# Side-chain replacements in a nanobody against a bacterial monooxygenase

The nanobody covered a mostly helical surface of a monooxygenase from Pseudomonadota, together with part of a neighbouring strand. This surface mixed nonpolar side chains with lysines and acidic residues.

Target sequence: MHILVINFTAETTPEQFDDLVKEDAPVFAAIEGLIHKNFIFNHEEKTYGGVYMFESKAAVKAYMAGDVFKSVVENPEWSDHLVRHYEVHSEASDIQNKIKQSKT

Starting nanobody sequence: QLQLVETGGGLVKPGGSLRLSCVVSGRPLEFLIMAWVRQAPGKELEWVSDILPLLDDIYYADSVKGRFTISTDNAKNTLYLQMSSLKPEDTAVYYCARVIAYGDDIKVYWGQGTQVTVSS

Modelled complex:
Amino acid sequence: MHILVINFTAETTPEQFDDLVKEDAPVFAAIEGLIHKNFIFNHEEKTYGGVYMFESKAAVKAYMAGDVFKSVVENPEWSDHLVRHYEVHSEASDIQNKIKQSKT
Amino acid sequence: QLQLVETGGGLVKPGGSLRLSCVVSGRPLEFLIMAWVRQAPGKELEWVSDILPLLDDIYYADSVKGRFTISTDNAKNTLYLQMSSLKPEDTAVYYCARVIAYGDDIKVYWGQGTQVTVSS
Repeated sequence: MHILVINFTAETTPEQFDDLVKEDAPVFAAIEGLIHKNFIFNHEEKTYGGVYMFESKAAVKAYMAGDVFKSVVENPEWSDHLVRHYEVHSEASDIQNKIKQSKT
Repeated sequence: QLQLVETGGGLVKPGGSLRLSCVVSGRPLEFLIMAWVRQAPGKELEWVSDILPLLDDIYYADSVKGRFTISTDNAKNTLYLQMSSLKPEDTAVYYCARVIAYGDDIKVYWGQGTQVTVSS
């Protein structure tokens, strides 16, 4: 599994942002190899973005080659884009999840 | 507005070296799939090399492997092609290009190109 993190600056109201992410969310359900996207925001710092969990690094590459990614990083109303990627340490993540599940 | 400006072409003798540069403006190239594509006189376009800098994902055509190196300087927003062991067959106009996939189709945005001539 591979994580993509996108951050950017935008001038938006909380209401405008809420409307935007709810409108956009179905688009991400159709993205091949995307397991989950957390839509993230900090209105005080005017920083926004997403944390994406992909099945593979190849799925990240395919997303970054496409028009949805282009629309995110080339939006003329957004600035200061930060894009980072990470591999998931599966063993450590599995240990944590087993412990949390045993407490229910 | 995305702009691609190639420089560094010229005349070089066989066995020589040359460095092509492509200054990208309007967008951070680190997140782009960028390519070098060449066209020799009377020939079709040939895909030379491509890179997605963020993922360090690099491709070379068999005709240039071991002789050419694609790279980027993200701070200067500049794409490079270091060409070594040049042959007369490398004579072409070299284009910097941005690649976008739309399903099974690709769209390529071109620079104006720079001439490379390898001759005695």

All structures and binding outcomes described here came from prediction, and none was measured. Residues are numbered sequentially along each chain, not by an antibody scheme. Each variant carried one replacement and was compared with the working design, meaning the best design up to that point.

## 1. Y102H

Y102H replaced the binder's Tyr102, a CDR3 residue that rested against target Asp67. With this replacement, the binder was predicted to hold the target about as firmly, and tyrosine stayed. His102 formed a hydrogen bond to Asp67, which may have roughly offset the lost packing.

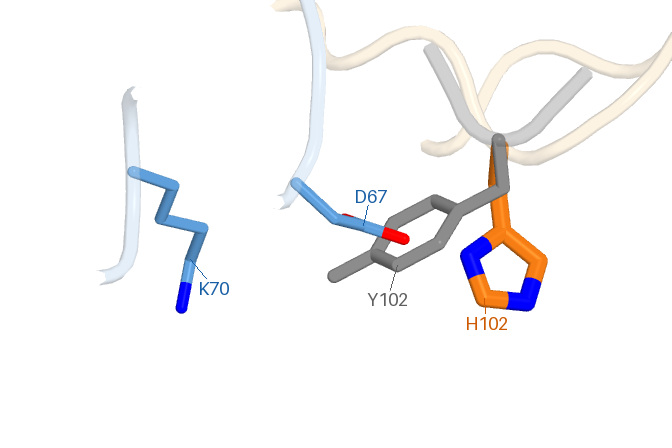
Y102H is shown beside target Asp67 and Lys70, with the old side chain in gray, the new one in orange and target residues in blue. Each close-up shows one of several predicted models, with close polar atoms joined by dashes; only those that persist from model to model count as bonds in the text.

## 2. D57S

D57S removed the charge of binder Asp57 in CDR2, which lay against target Lys61 and formed a salt bridge with it. For this binder, the replacement was computed to be about neutral for binding, and it was not kept. Ser57 still touched Lys61 and formed a hydrogen bond with it, suggesting that an uncharged polar partner was enough for this lysine.

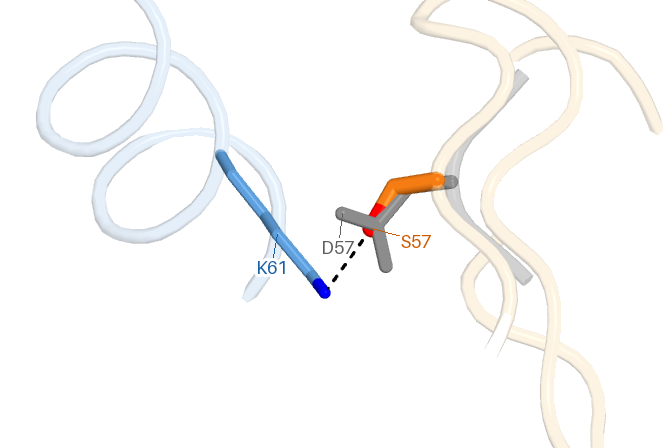
D57S is shown with target Lys61.

## 3. F31R

F31R put arginine in place of binder Phe31, a CDR1 residue that contacted target Phe69 and Val83. The variant was predicted to bind far less tightly than the working design and was set aside. It could not be placed reliably on the target, so its contacts were unknown. A long, charged side chain was probably a poor match for this nonpolar patch.

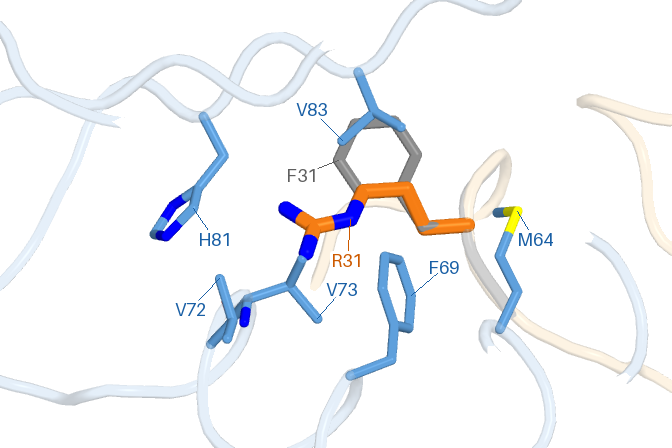
F31R is laid onto the earlier design's pose, near target Phe69, Val73 and Val83.

## 4. L54T

L54T altered binder Leu54 in CDR2, which sat against target Met64, Val83 and His85 and made a backbone hydrogen bond to His85. Predicted affinity fell with this modification, so leucine remained. The modelled binding arrangement was uncertain. Threonine is shorter and more polar than leucine and may have covered the methionine and valine less well.

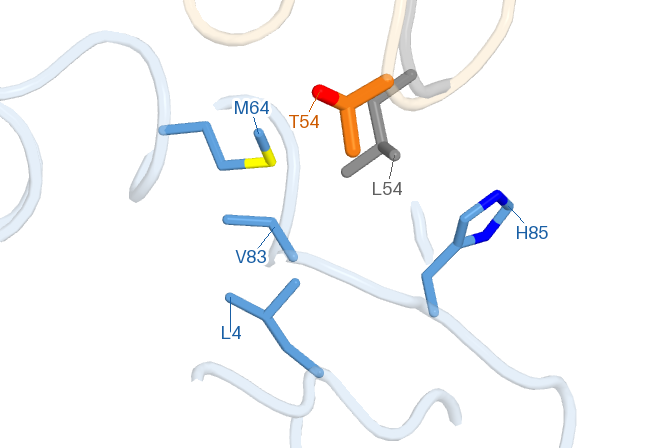
L54T is shown with target Leu4, Met64, Val83 and His85.

## 5. L55Q

L55Q introduced an amide at binder Leu55 in CDR2. The leucine nestled among target Lys57, Val60, Lys61, Met64 and His85, with a backbone hydrogen bond to Lys57. The replacement amounted to a large downgrade in predicted binding and was dropped. No dependable pose emerged. The site, lined partly by valine, methionine and the hydrocarbon stems of lysines, probably offered a polar amide little in return for shedding water.

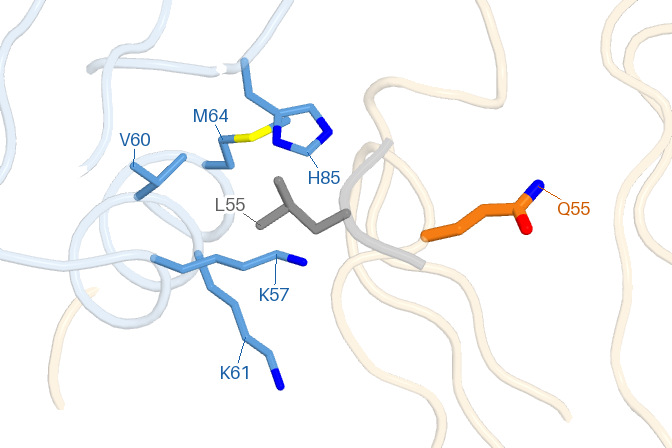
L55Q is laid onto the earlier design's pose, among target Lys57, Val60, Lys61, Met64 and His85.

## 6. F31S

F31S exchanged the ring of binder Phe31, which lay on target Phe69 and Val83, for a small hydroxyl side chain. With serine, the binder was expected to hold the target less firmly, and the working design was unchanged. The variant's position on the target was unresolved, but serine was plausibly too small and polar to cover the patch.

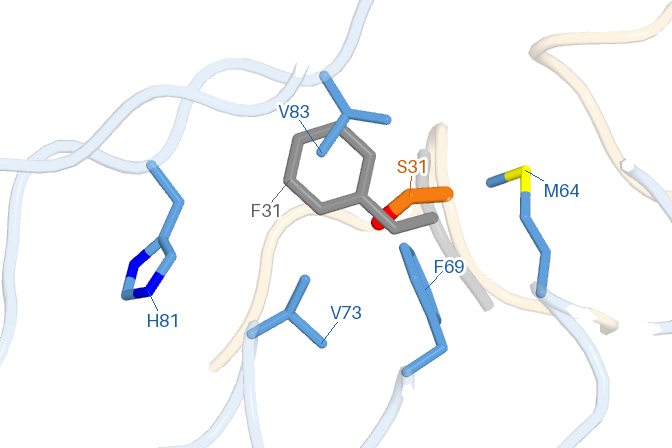
F31S is shown near target Phe69, Val73 and Val83.

## 7. Y102D

Y102D placed an acid where binder Tyr102 leaned on target Asp67. For this binder, the replacement made little difference to predicted binding and was not adopted. Asp102 brought its negative charge close to that of Asp67. Such a pairing would normally be unfavourable, so the contacts did not explain the even result.

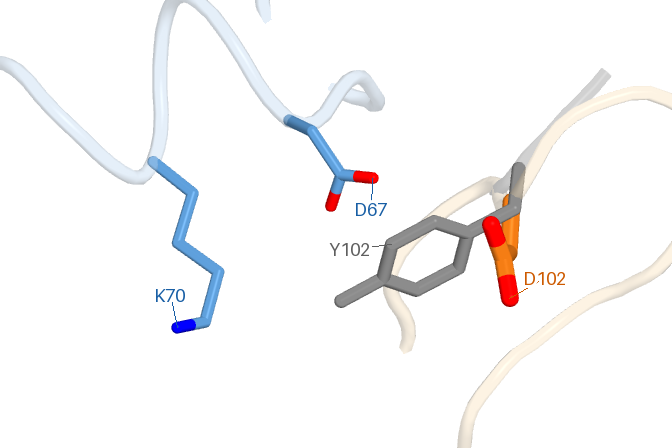
Y102D is shown beside target Asp67 and Lys70.

## 8. Y102N

Y102N substituted a short, neutral amide for the ring of binder Tyr102, next to target Asp67. The variant was predicted to bind far more tightly than the working design and took its place. Asn102 stayed in contact with Asp67 and formed hydrogen bonds to both its side chain and its backbone. Histidine had not engaged the backbone, so the particular reach and geometry of the amide probably accounted for the gain.

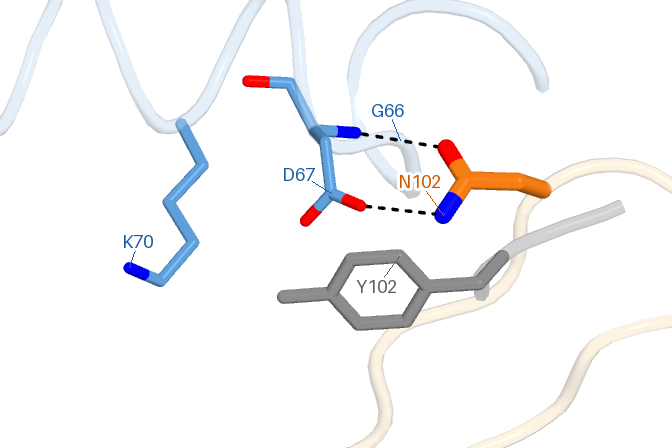
Y102N is shown with target Gly66, Asp67 and Lys70.

## 9. L32R

L32R, made in the design now carrying Asn102, changed binder Leu32, a CDR1 residue that only grazed target Glu74. Computed affinity fell sharply, and leucine was retained. No trustworthy pose was obtained, and the marginal original contact did not explain so large a loss. Leu32 may have supported the shape of the binding loops, or arginine may simply have lacked room.

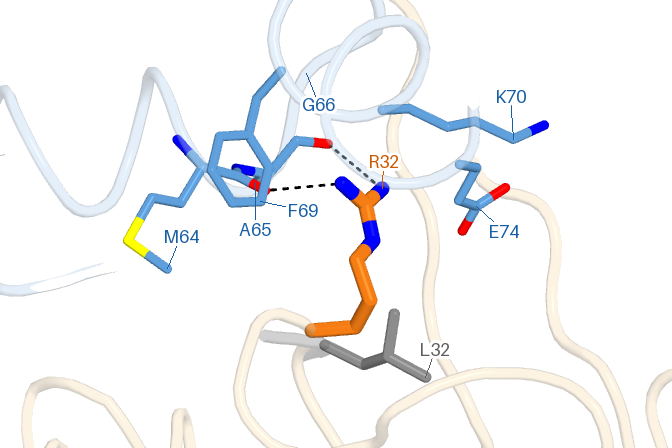
L32R is shown near target Ala65, Phe69, Lys70 and Glu74.

## 10. L55W

L55W enlarged binder Leu55, which occupied the site formed by target Lys57, Val60, Lys61, Met64 and His85. The replacement was a downgrade in modelled binding and was not carried forward. Trp55 touched the same residues and reached target His2, but the backbone hydrogen bond to Lys57 disappeared.

Elsewhere, binder Leu52 lost contact with target Lys61 and Met64, and binder Arg27 traded its salt bridge with target Glu74 for a hydrogen bond to that residue's backbone. Binder Phe31 and Ile100 gained contacts with target His81 and Gly66, respectively. The bulky indole appeared to shift the binder at a net cost.

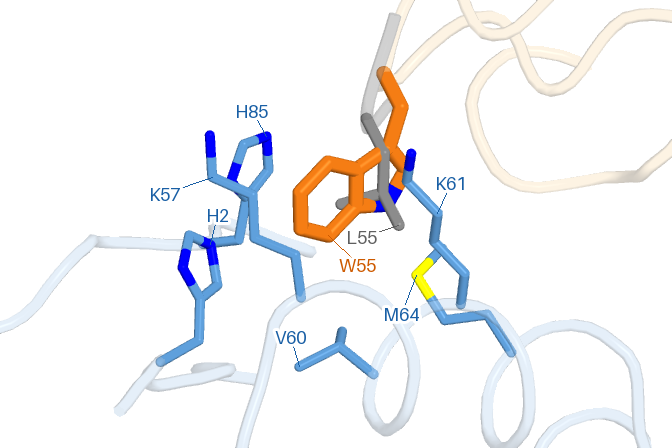
L55W is shown among target His2, Lys57, Val60, Lys61, Met64 and His85.

## 11. K107R

K107R kept the positive charge of binder Lys107, a CDR3 residue with no consistent target contact. With arginine, the binder was predicted to hold the target more firmly, and Arg107 joined Asn102 in the working design. Arg107 formed a salt bridge with target Asp67. Its longer reach and broad guanidinium group probably let it engage a carboxylate that lysine had not held steadily.

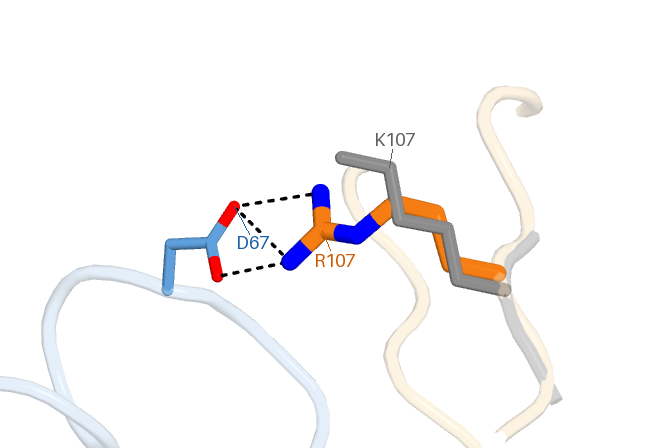
K107R is shown with target Asp67.

## 12. L55E

L55E put a negative charge at binder Leu55, which contacted target Val60, Met64 and His85 as well as Lys57 and Lys61. For this binder, the replacement severely hindered predicted binding and was rejected. The variant had no reliable placement on the target. The nearby lysines apparently could not compensate for burying a carboxylate, in line with the result for glutamine.

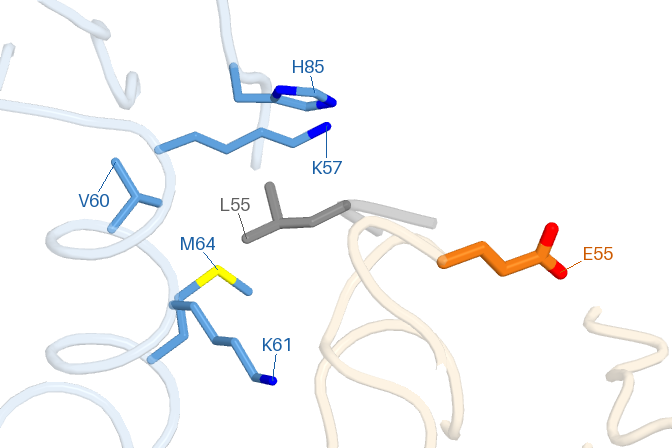
L55E is laid onto the earlier design's pose, among target Lys57, Val60, Lys61, Met64 and His85.

## 13. F31E

F31E introduced an acid where binder Phe31 met target Phe69 and Val83. The variant was computed to bind less tightly than the working design and was not kept. Glu31 still touched both residues, while binder Arg27 gained contact with target Val73 and a hydrogen bond to its backbone. The loss probably reflected the cost of holding a charge against nonpolar side chains, even with the contacts preserved.

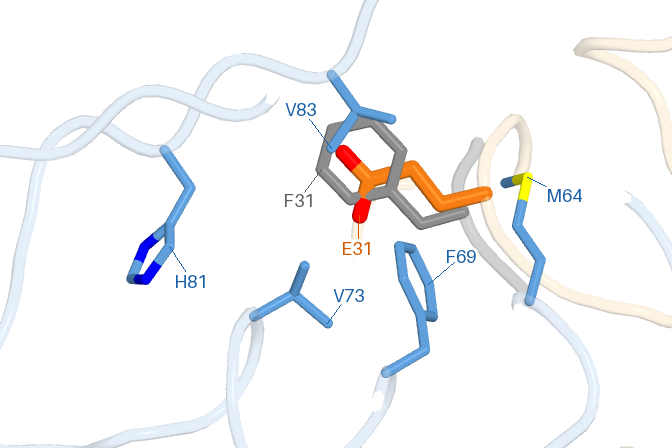
F31E is shown near target Phe69, Val73 and Val83.

## 14. L55W

L55W was made again, this time with Arg107 present in the binder. Leu55 still lay among target Lys57, Val60, Lys61, Met64 and His85. Predicted affinity dropped steeply, and leucine stayed.

Trp55 again added contact with target His2 and lost the backbone hydrogen bond to Lys57, and binder Leu52 again parted from Lys61 and Met64. This time binder Leu54 also lost its backbone hydrogen bond to His85. Both tryptophan variants suggested that excess bulk here disturbed the seating of CDR2.

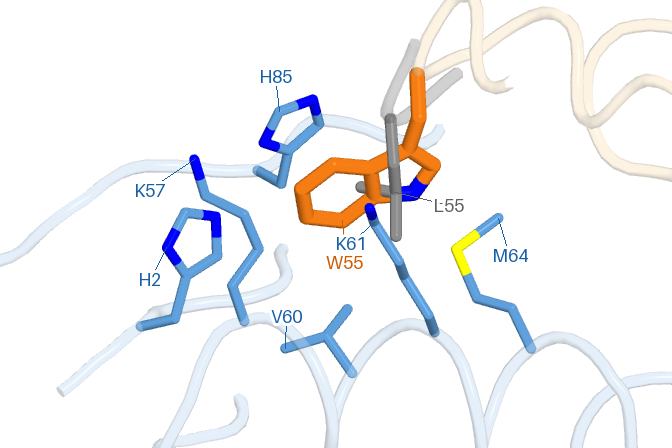
L55W is shown with target His2, Lys57, Val60, Lys61, Met64 and His85.

## 15. N102D

N102D turned the amide of binder Asn102 into a carboxylate. The asparagine touched target Gly66 and Asp67 and was hydrogen-bonded to the backbone and side chain of Asp67. This was a major downgrade in predicted binding, so asparagine was retained.

Asp102 lost those hydrogen bonds and set a like charge beside Asp67, although binder Ala101 gained contact with target Ala65. Because the two side chains are nearly the same size, hydrogen bonding and charge were the likely causes. Aspartate had earlier matched tyrosine, which had no such bonds to lose.

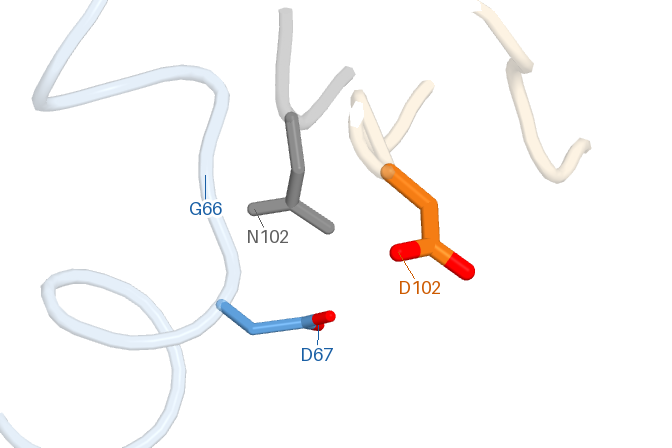
N102D is shown beside target Gly66 and Asp67.

## 16. D50L

D50L placed a nonpolar side chain at binder Asp50, a CDR2 residue in only marginal contact with target Lys61. With leucine, the binder was expected to hold the target less firmly, and aspartate remained. Leu50 made no lasting contact with the target. The contacts offered little explanation, though the acid may have attracted Lys61 from a distance or helped to organise the loop.

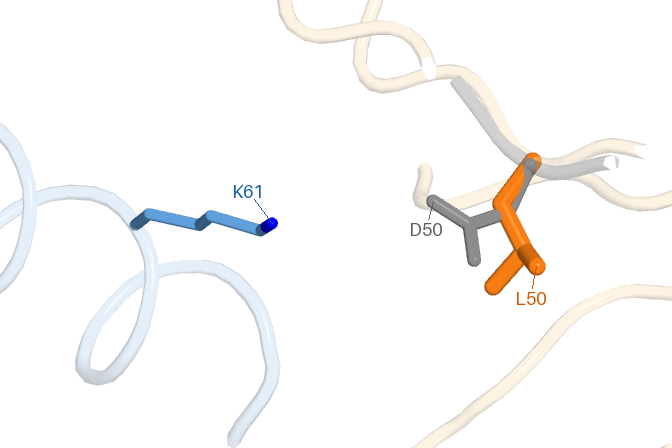
D50L is shown with target Lys61.

## 17. R27F

R27F replaced binder Arg27 in CDR1, which lay against target Glu74 and formed a salt bridge with it. For this binder, the replacement was roughly neutral for predicted binding, and arginine stayed. Phe27 rested on target Val73 and Glu74, so the added packing may have balanced the lost charge pair.

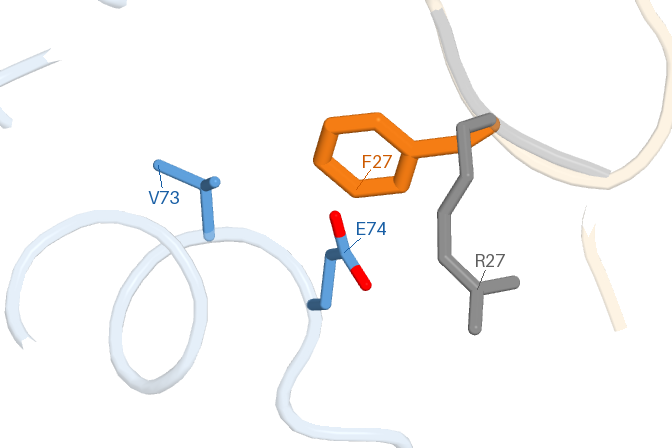
R27F is shown beside target Val73 and Glu74.

## 18. F31L

F31L exchanged the aromatic ring of binder Phe31, in contact with target Phe69 and Val83, for a branched aliphatic side chain. The variant was predicted to bind more tightly than the working design and replaced it. Leu31 kept both contacts and also reached target Val73. Together with the arginine, serine and glutamate variants, this suggested that the patch favoured a nonpolar partner, and that leucine fitted its contours better than a flat ring.

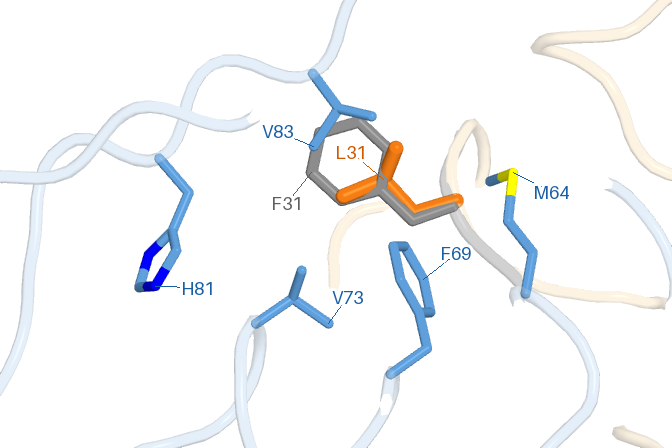
F31L is shown near target Phe69, Val73 and Val83.

## The final design and the target's preferences

The best design overall combined Y102N, K107R and F31L. It was predicted to bind far more tightly than the starting nanobody, and its interface was modelled with confidence.

Final nanobody sequence: QLQLVETGGGLVKPGGSLRLSCVVSGRPLELLIMAWVRQAPGKELEWVSDILPLLDDIYYADSVKGRFTISTDNAKNTLYLQMSSLKPEDTAVYYCARVIANGDDIRVYWGQGTQVTVSS

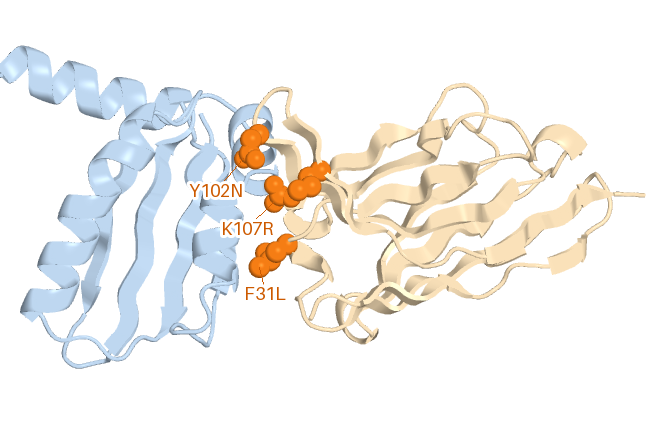
The whole final complex is shown with the target in pale blue, the binder in pale orange and the side chains that differ from the start as orange spheres.

The predictions favoured medium-sized nonpolar side chains at the core of the interface. Binder Leu31 covered target Phe69, Val73 and Val83. Binder Leu52, Leu54 and Leu55 gathered around target Met64, with the latter two also making backbone hydrogen bonds. At target Asp67, the preferred partners were a neutral amide at binder position 102 and arginine at 107.

Binder positions 27 and 57 were more tolerant, as each gave up a salt bridge for another kind of contact with little predicted change. Binder Ile33, Arg98, Ile100 and Ala101 also contacted the target but were never varied, so their preferences remained unknown.

The predictions argued against polar or charged side chains at binder positions 31 and 55, threonine at 54, a bulky ring at 55 and an acid in place of Asn102. They also favoured keeping Leu32 and Asp50, where the replacements tried weakened modelled binding even though the original residues scarcely met the target.